Editing a nanobody against the sulfurtransferase SseA

The target, 3-mercaptopyruvate sulfurtransferase SseA from Bacillales: MQDVQQASASGSVVLIDSRYARRYAGLEEPIDAKAGHIPGAVNYFWKDVLNADGRWSGVDALEERFVKLGKDDAIIVYCGSGVSACPNVIALEEAGYTNVKLYSGSWSDWISYEENAVAIGNAEAHKDV

The starting binder, a 116-residue nanobody: EVQLVESGGGLVQAGGSLRLSCAASGSSISLNVTGWYRQAPGKQRVVVASIYPNGSTKYSNSVKGRFTISRDNAKNTVYLQMNSLKPEDTAVYYCWLLNLSDRAYWGQGTQVTVSS

In silico complex, binder last:
């Protein structure tokens, strides 16, 4: 958790939120007590490792999906409770990312501490399209 | 109410094999993503394997070639065949299920201990 607090504050480690976009944005939260995401996290919904017919995407598609991330970046992946992040971890490994960790406590652990800030909206998508 | 019950853990010597089972109820494994993760006390959670509705399987790099995930849809049961076990594989193994509505479920875990 301290590594995640550091990553959130500094922006030097990529934080990936694996949850559905509306939970990430703070628009709905059917499970946890607080809506939103860890400040600085970018959203990569875990289901998007699958193509339209429900098959695992090929390596080329996974590389394109993660193209904005540097192969040498330190990456921490989370979700609500540490389960739906698992497909993203495997997908990143297949796409050649070597410094990938799972924050197993994920969103539910993060929000259990009052000192941890919450972000909402799609701020990471605000860059020039 | 989705329930997952793991079994098949135990003590095994290095180089040995175990087969874990995960009996699911309240949701169909054939329609959802299922898989395994493991965690040893004081250690980070390690992703192990996943199996997808179309039958595709994926493995973390740490277990490729040694572990095989499979399922029996008629019994609504997921398996993890673990071969060439190492002391580093010692952990509690958790079965998990992700439905396509982004809900996650997991069991209470089964202990695997690999002695040298």
């Amino acid at each position: 958790m301290q590594d995640v607090q550091q990553a959130s504050a500094s922006g030097s480690v990529v934080l990936i939120d694996s949850r559905y976009a509306r939970r990430y944005a703070g628009l709905e939260e059917p499970i946890d007590a607080k809506a939103g995401h860890i400040p600085g996290a970018v959203n990569y919904f875990w289901k998007d490792v699958l193509n339209a017919d429900g098959r695992w995407s090929g390596v080329d598609a996974l590389e394109e999906r993660f193209v904005k991330l540097g192969k040498d970046d330190a990456i921490i992946v989370y979700c609500g409770s540490g389960v739906s992040a698992c497909p993203n971890v495997i997908a990143l490994e297949e796409a050649g990312y070597t410094n990938v960790k799972l924050y197993s406590g994920s969103w539910s652990d993060w929000i259990s501490y009052e000192e941890n800030a919450v972000a909402i909206g799609n701020a990471e998508a605000h860059k020039d399209v | 109410e989705v329930q997952l019950v793991e079994s098949g853990g135990g003590l095994v010597q290095a180089g040995g094999s175990l087969r874990l089972s995960c009996a699911a109820s309240g949701s169909s494994i054939s329609l959802n993503v299922t898989g395994w993760y493991r965690q040893a006390p004081g250690k980070q959670r390690v992703v192990v394997a996943s199996i997808y509705p179309n039958g595709s399987t994926k493995y973390s790099n740490s277990v490729k070639g040694r572990f095989t995930i499979s399922r029996d849809n008629a019994k609504n049961t997921v398996y993890l065949q673990m071969n060439s076990l190492k002391p580093e594989d010692t952990a509690v193994y958790y079965c998990w299920l992700l439905n396509l509505s982004d809900r996650a479920y997991w069991g209470q875990g089964t202990q695997v201990t690999v002695s040298s």

The site includes the target's Ser81 to Ser84 loop, the helix from Cys86 to Glu94, and a stretch bearing Trp46, Arg55 and Trp56. Numbering is sequential along each chain and follows no antibody scheme. All structures and binding changes here are computed predictions, not measurements. Each round edits the reference, meaning the best design so far.

1. How does K58D alter the predicted interaction with the target? It greatly diminishes it. In the starting binder, Lys58 of CDR2 lies against the target's Trp56 and forms a salt bridge with Glu94. The variant has no reliable pose, but aspartate probably offers too little hydrocarbon for packing and brings a negative charge near Glu94. The starting design remains the reference.

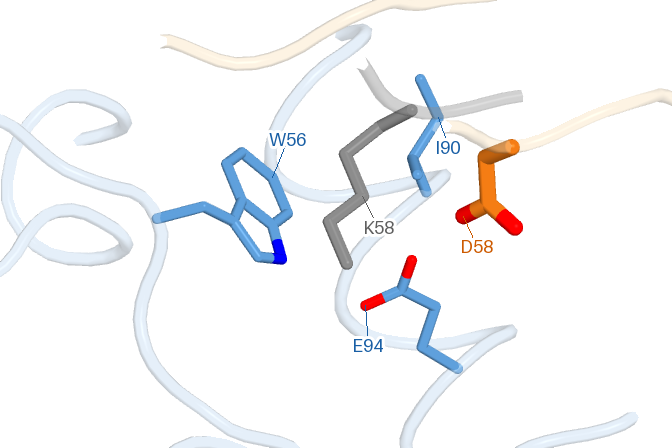
K58D, with the old side chain in gray, the new one in orange, and target residues Trp56, Ile90 and Glu94 in blue. In every panel, a dashed line is a polar contact in that particular model; only those that persist from model to model count as bonds in the text.

2. Is it true that A104L changes how well the binder is expected to bind? Yes, predicted binding is far weaker. Ala104 in CDR3 rests on the target's Val83, and with leucine the binder cannot be placed with confidence. Both side chains are nonpolar, so a lack of room is the likely cause. Alanine stays.

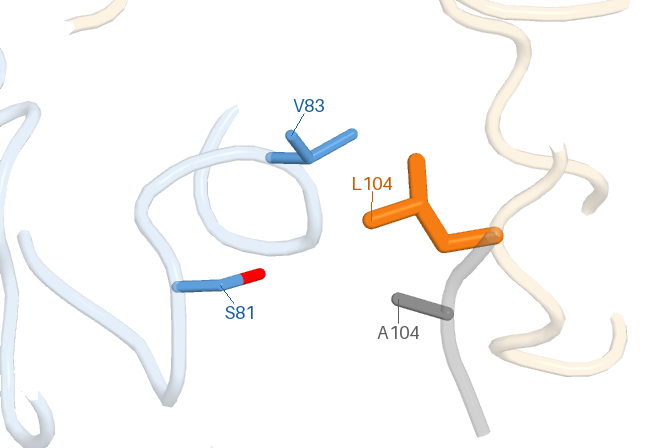
A104L beside target residues Ser81 and Val83.

3. Should D102S be considered a gain-of-binding variant? No, it is predicted to lose a great deal of binding. Asp102 in CDR3 forms a salt bridge with the target's Arg23, touches Phe45, and hydrogen bonds to Trp46 and the Tyr20 backbone. The variant's pose is uncertain, but a short, neutral serine presumably cannot sustain that polar network. Aspartate is retained.

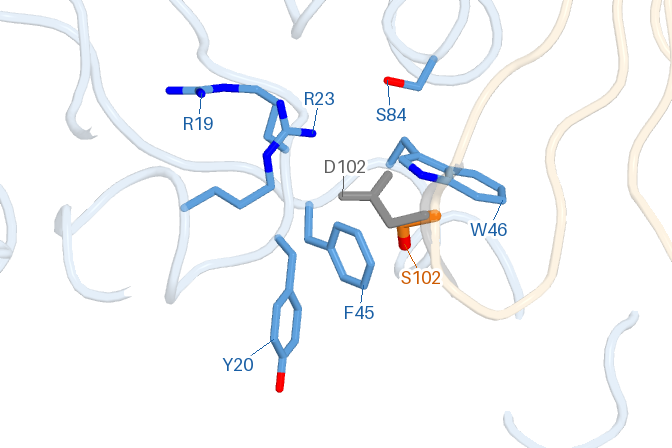
D102S, laid onto the earlier design's pose, among target residues including Tyr20, Arg23, Phe45 and Trp46.

4. Would Y52T/N54D count as an affinity-maturing change? Yes, predicted affinity rises. In CDR2, Tyr52 contacts the target's Leu50 and Trp56, while the smaller Thr52 keeps only Trp56. Asp54 lies against the target's Arg55, as asparagine does. Nearby, the binder's Ser50 gains a hydrogen bond to Trp56, and its Ser56 meets Arg55 and bonds to the Trp56 backbone, although framework Arg45 loses its packing on the target's Gly82. Less bulk may let CDR2 settle closer, and a negative charge should suit Arg55, but neither edit can be credited alone. Both enter the reference.

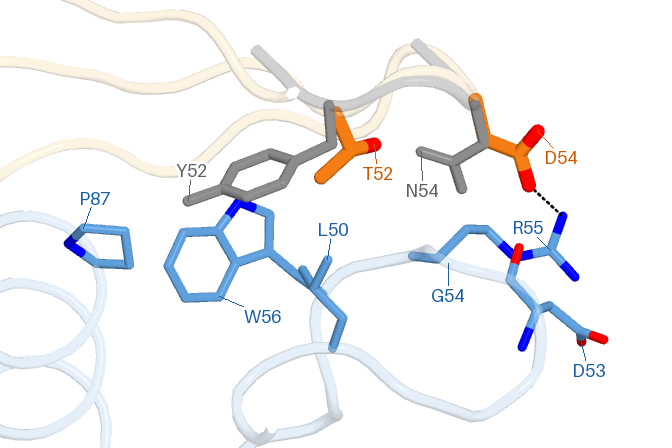
Y52T/N54D with target residues including Leu50, Arg55 and Trp56.

5. Is the V33P variant predicted to bind more strongly? No, it appears to bind more weakly. Val33 in CDR1 leans on the target's Trp46, and no dependable pose emerges with proline. Proline restricts the backbone and lacks an amide hydrogen, so it may distort the segment that presents this contact. Valine stays.

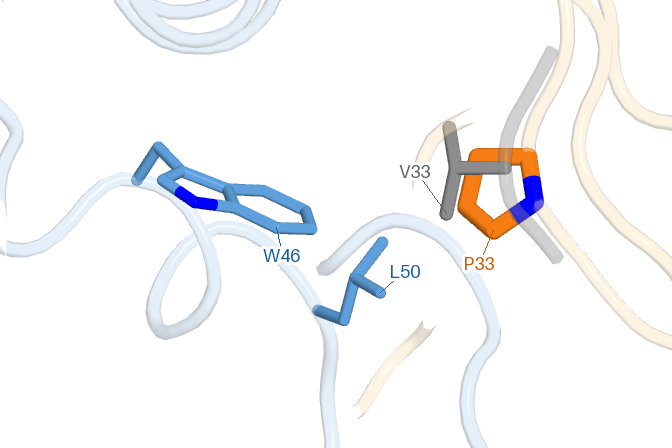
V33P near target residues Trp46 and Leu50.

6. If the bar is a binder at least as good as the reference, does S56F clear it? No, its predicted binding falls far short. Ser56 in CDR2 touches the target's Arg55 and hydrogen bonds to the backbone of Trp56. Phenylalanine has no hydroxyl and is much larger, either of which could explain why the variant finds no convincing pose. The edit is dropped.

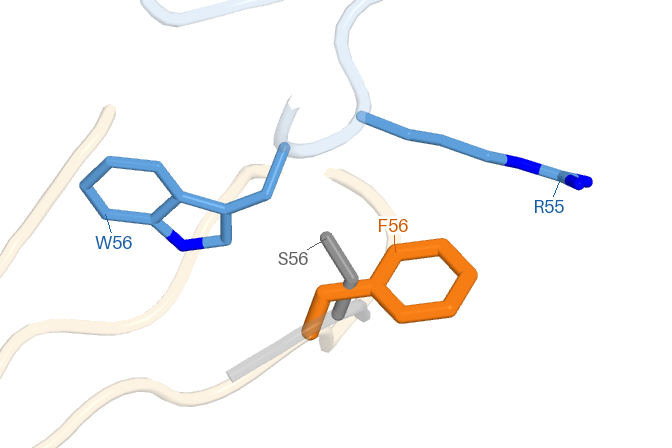
S56F beside target residues Arg55 and Trp56.

7. What does L98N do to the modelled interaction? It weakens it sharply. Leu98 in CDR3 nestles among the target's Trp46, Val83, Ser84 and Pro87, a mostly nonpolar patch. The new contacts cannot be read with confidence, but a polar amide is probably costly to bury there. Leucine stays.

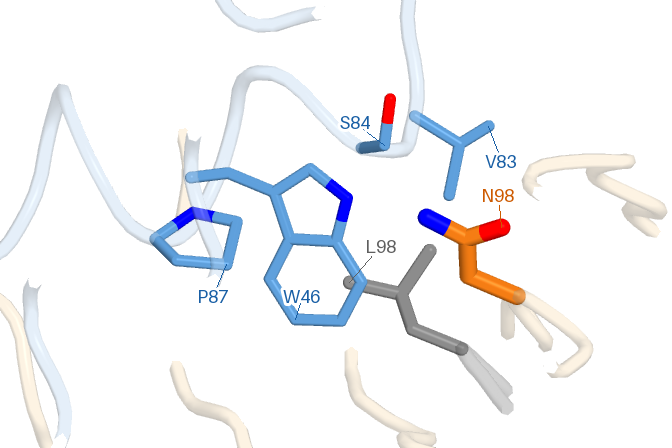
L98N among target residues Trp46, Val83, Ser84 and Pro87.

8. Is it true that S50R/L98Q changes how well the binder is expected to bind? Yes, predicted binding is much poorer. In the reference, Ser50 of CDR2 hydrogen bonds to the target's Trp56, and Leu98 fills the patch around the target's Val83. Arginine may crowd Trp56 and glutamine may be too polar, but with simultaneous edits and no trustworthy pose, the blame cannot be divided. Neither is kept.

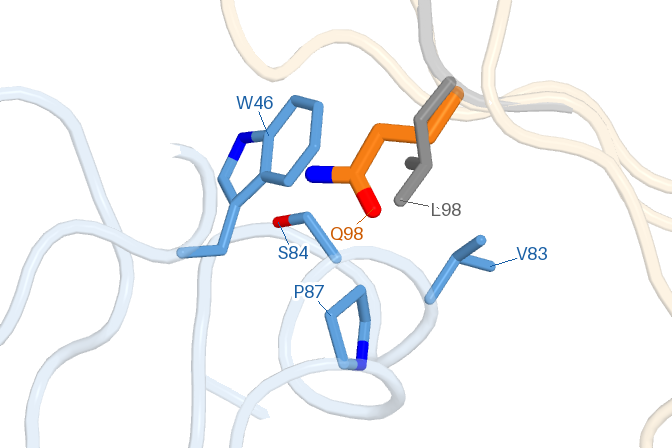
L98Q, laid onto the earlier design's pose, with target residues Trp46, Val83, Ser84 and Pro87.

9. Should A104L be considered a gain-of-binding variant now that the reference carries Y52T/N54D? No, the predicted loss is again large. Ala104 still sits against the target's Val83, and leucine again leaves the pose unresolved. The CDR2 edits apparently do nothing to make room at this CDR3 position, and alanine remains.

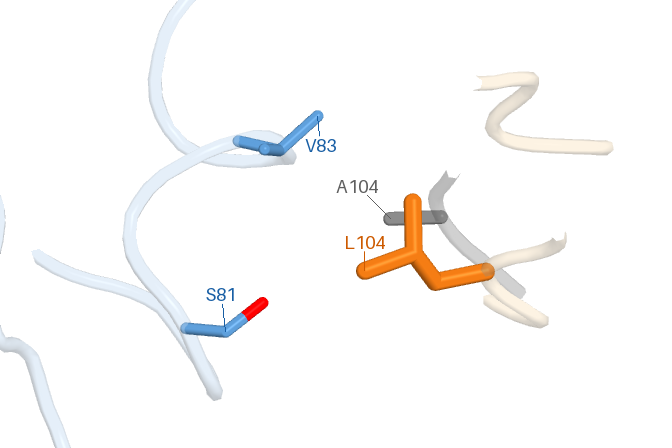
A104L with target residues Ser81 and Val83.

10. Would K58L count as an affinity-maturing change? Yes, predicted affinity rises greatly. In the reference, Lys58 lies along the target's Trp56, Ile90 and Glu94, and leucine keeps those contacts while giving up the salt bridge to Glu94. The binder's Val33 now reaches Trp56, its Thr52 meets the target's Arg55, and its Ser50 trades a hydrogen bond to Trp56 for packing. Taken with K58D, this suggests that nonpolar packing matters more here than a positive charge. Leu58 joins the reference.

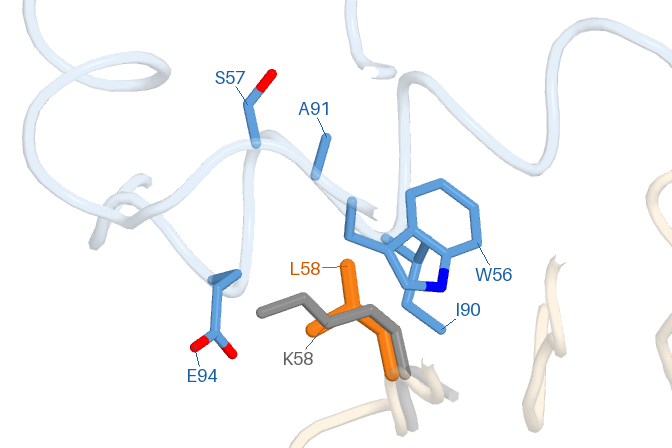
K58L with target residues including Trp56, Ile90 and Glu94.

11. Is the D54W variant predicted to bind more strongly? No, it appears weaker. In the current reference, Asp54 of CDR2 both touches the target's Arg55 and forms a salt bridge with it. Tryptophan contacts Arg55 and Trp56 but cannot pair charges. The binder's Val33 also parts from the target's Trp56, and its Arg103 from the target's Ile31. The added surface seems not to repay these losses, so aspartate stays.

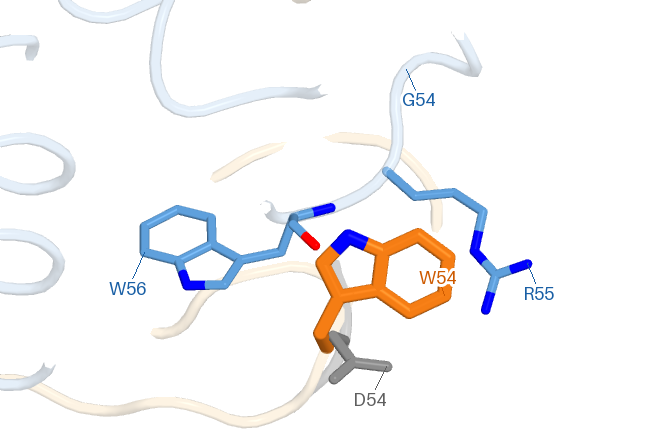
D54W, with the old binder laid onto the new pose, beside target residues Gly54, Arg55 and Trp56.

12. Does S50G clear the bar of matching the reference? Yes, and it surpasses it in predicted binding. Ser50 of CDR2 rests against the target's Trp56, whereas glycine hydrogen bonds to that residue through its own backbone. Removing the side chain plausibly lets the tryptophan approach the binder's main chain. Gly50 is carried forward.

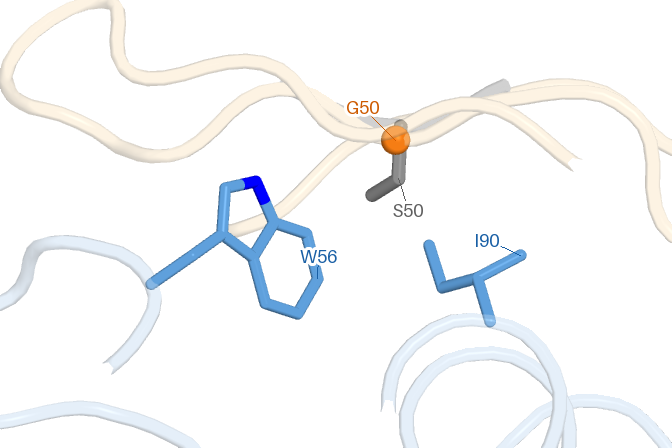
S50G near target residues Trp56 and Ile90.

13. How does L98F alter the computed interaction? It is greatly diminished. Leu98 fits against the target's Trp46, Val83, Ser84 and Pro87, while the phenylalanine variant has no well-defined placement. Being nonpolar is apparently not enough, and a rigid, larger ring may not fit where a branched chain does. Leucine is retained.

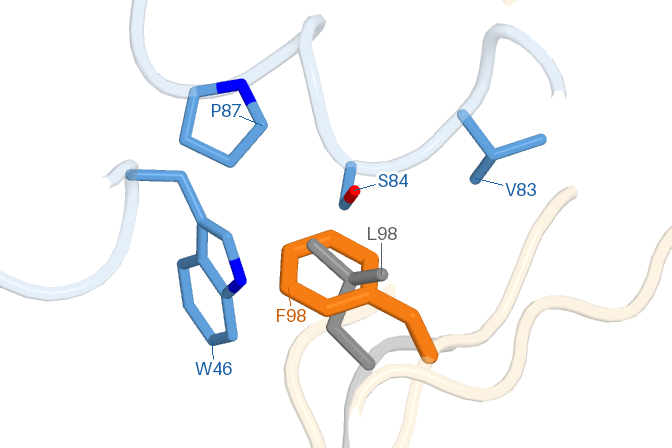
L98F among target residues Trp46, Val83, Ser84 and Pro87.

14. Should T57L/A104W be considered a gain-of-binding variant? No, predicted binding drops steeply. Thr57 in CDR2 only grazes the target's Trp56, and Ala104 in CDR3 contacts the target's Val83. The variant gives no credible pose. The A104L results make the bulky tryptophan a likely cause, though T57L is not tested alone and may contribute. Both edits are dropped.

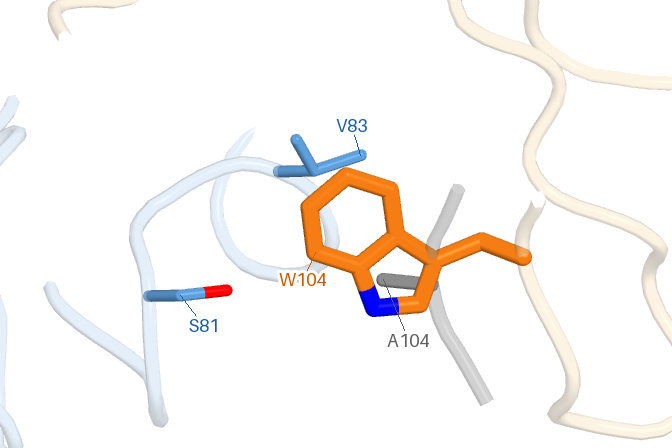
A104W beside target residues Ser81 and Val83.

15. Would L98Y count as an affinity-maturing change? No, it severely erodes predicted affinity. Leucine's contacts with the target's Trp46, Val83, Ser84 and Pro87 give way to an uncertain pose. Tyrosine adds a hydroxyl to the ring already tried here, and the results with asparagine and both aromatics suggest that shape and nonpolar character each matter. The reference is unchanged.

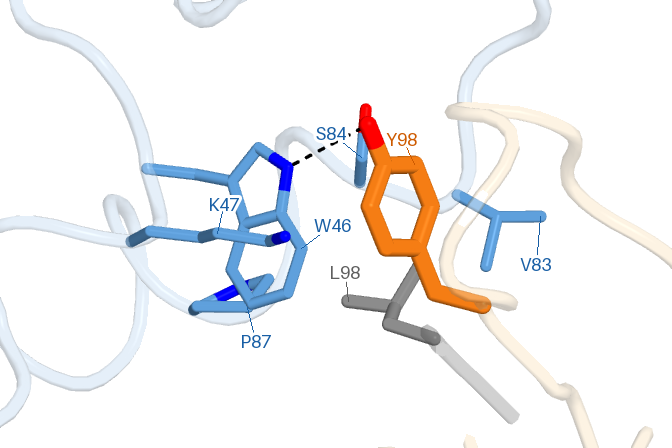
L98Y among target residues Trp46, Lys47, Val83, Ser84 and Pro87.

The best design comes from round 12 and carries S50G/Y52T/N54D/K58L. It is predicted to bind far better than the start, with a confidently modelled interface.

Its sequence: EVQLVESGGGLVQAGGSLRLSCAASGSSISLNVTGWYRQAPGKQRVVVAGITPDGSTLYSNSVKGRFTISRDNAKNTVYLQMNSLKPEDTAVYYCWLLNLSDRAYWGQGTQVTVSS

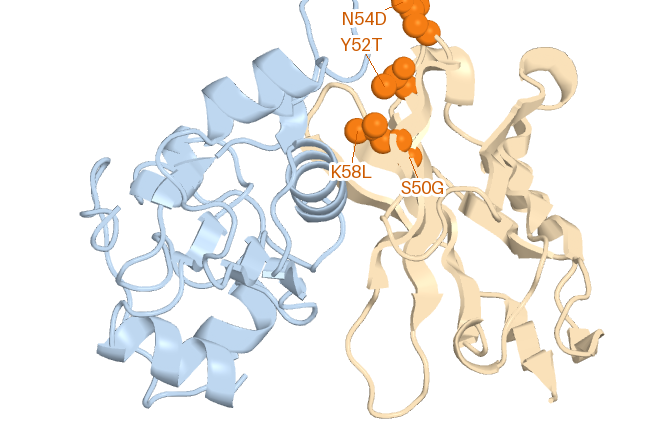
The whole final complex, with the target in pale blue, the binder in pale orange, and side chains that differ from the start as orange spheres.

What does this target want from a binder? Around the target's Arg55 and Trp56, the predictions favor a CDR2 with compact side chains: glycine at 50, threonine at 52 together with aspartate at 54, and a hydrogen-bonding serine at 56. At 58 they favor nonpolar leucine against the target's Trp56 and Ile90, even at the cost of a salt bridge.

Around the target's Trp46 and Val83, they favor the binder's original residues: valine at 33, aliphatic leucine at 98, a hydrogen-bonding aspartate at 102 and small alanine at 104. The binder's Arg45, Val47, Trp96 and Trp106 also cover the target's loop and helix from Ser81 to Ile90, though no round tests them.

The predictions argue against proline at 33, aromatic bulk at 54 or 56, aspartate at 58, polar or aromatic replacements at 98, serine at 102 and large side chains at 104.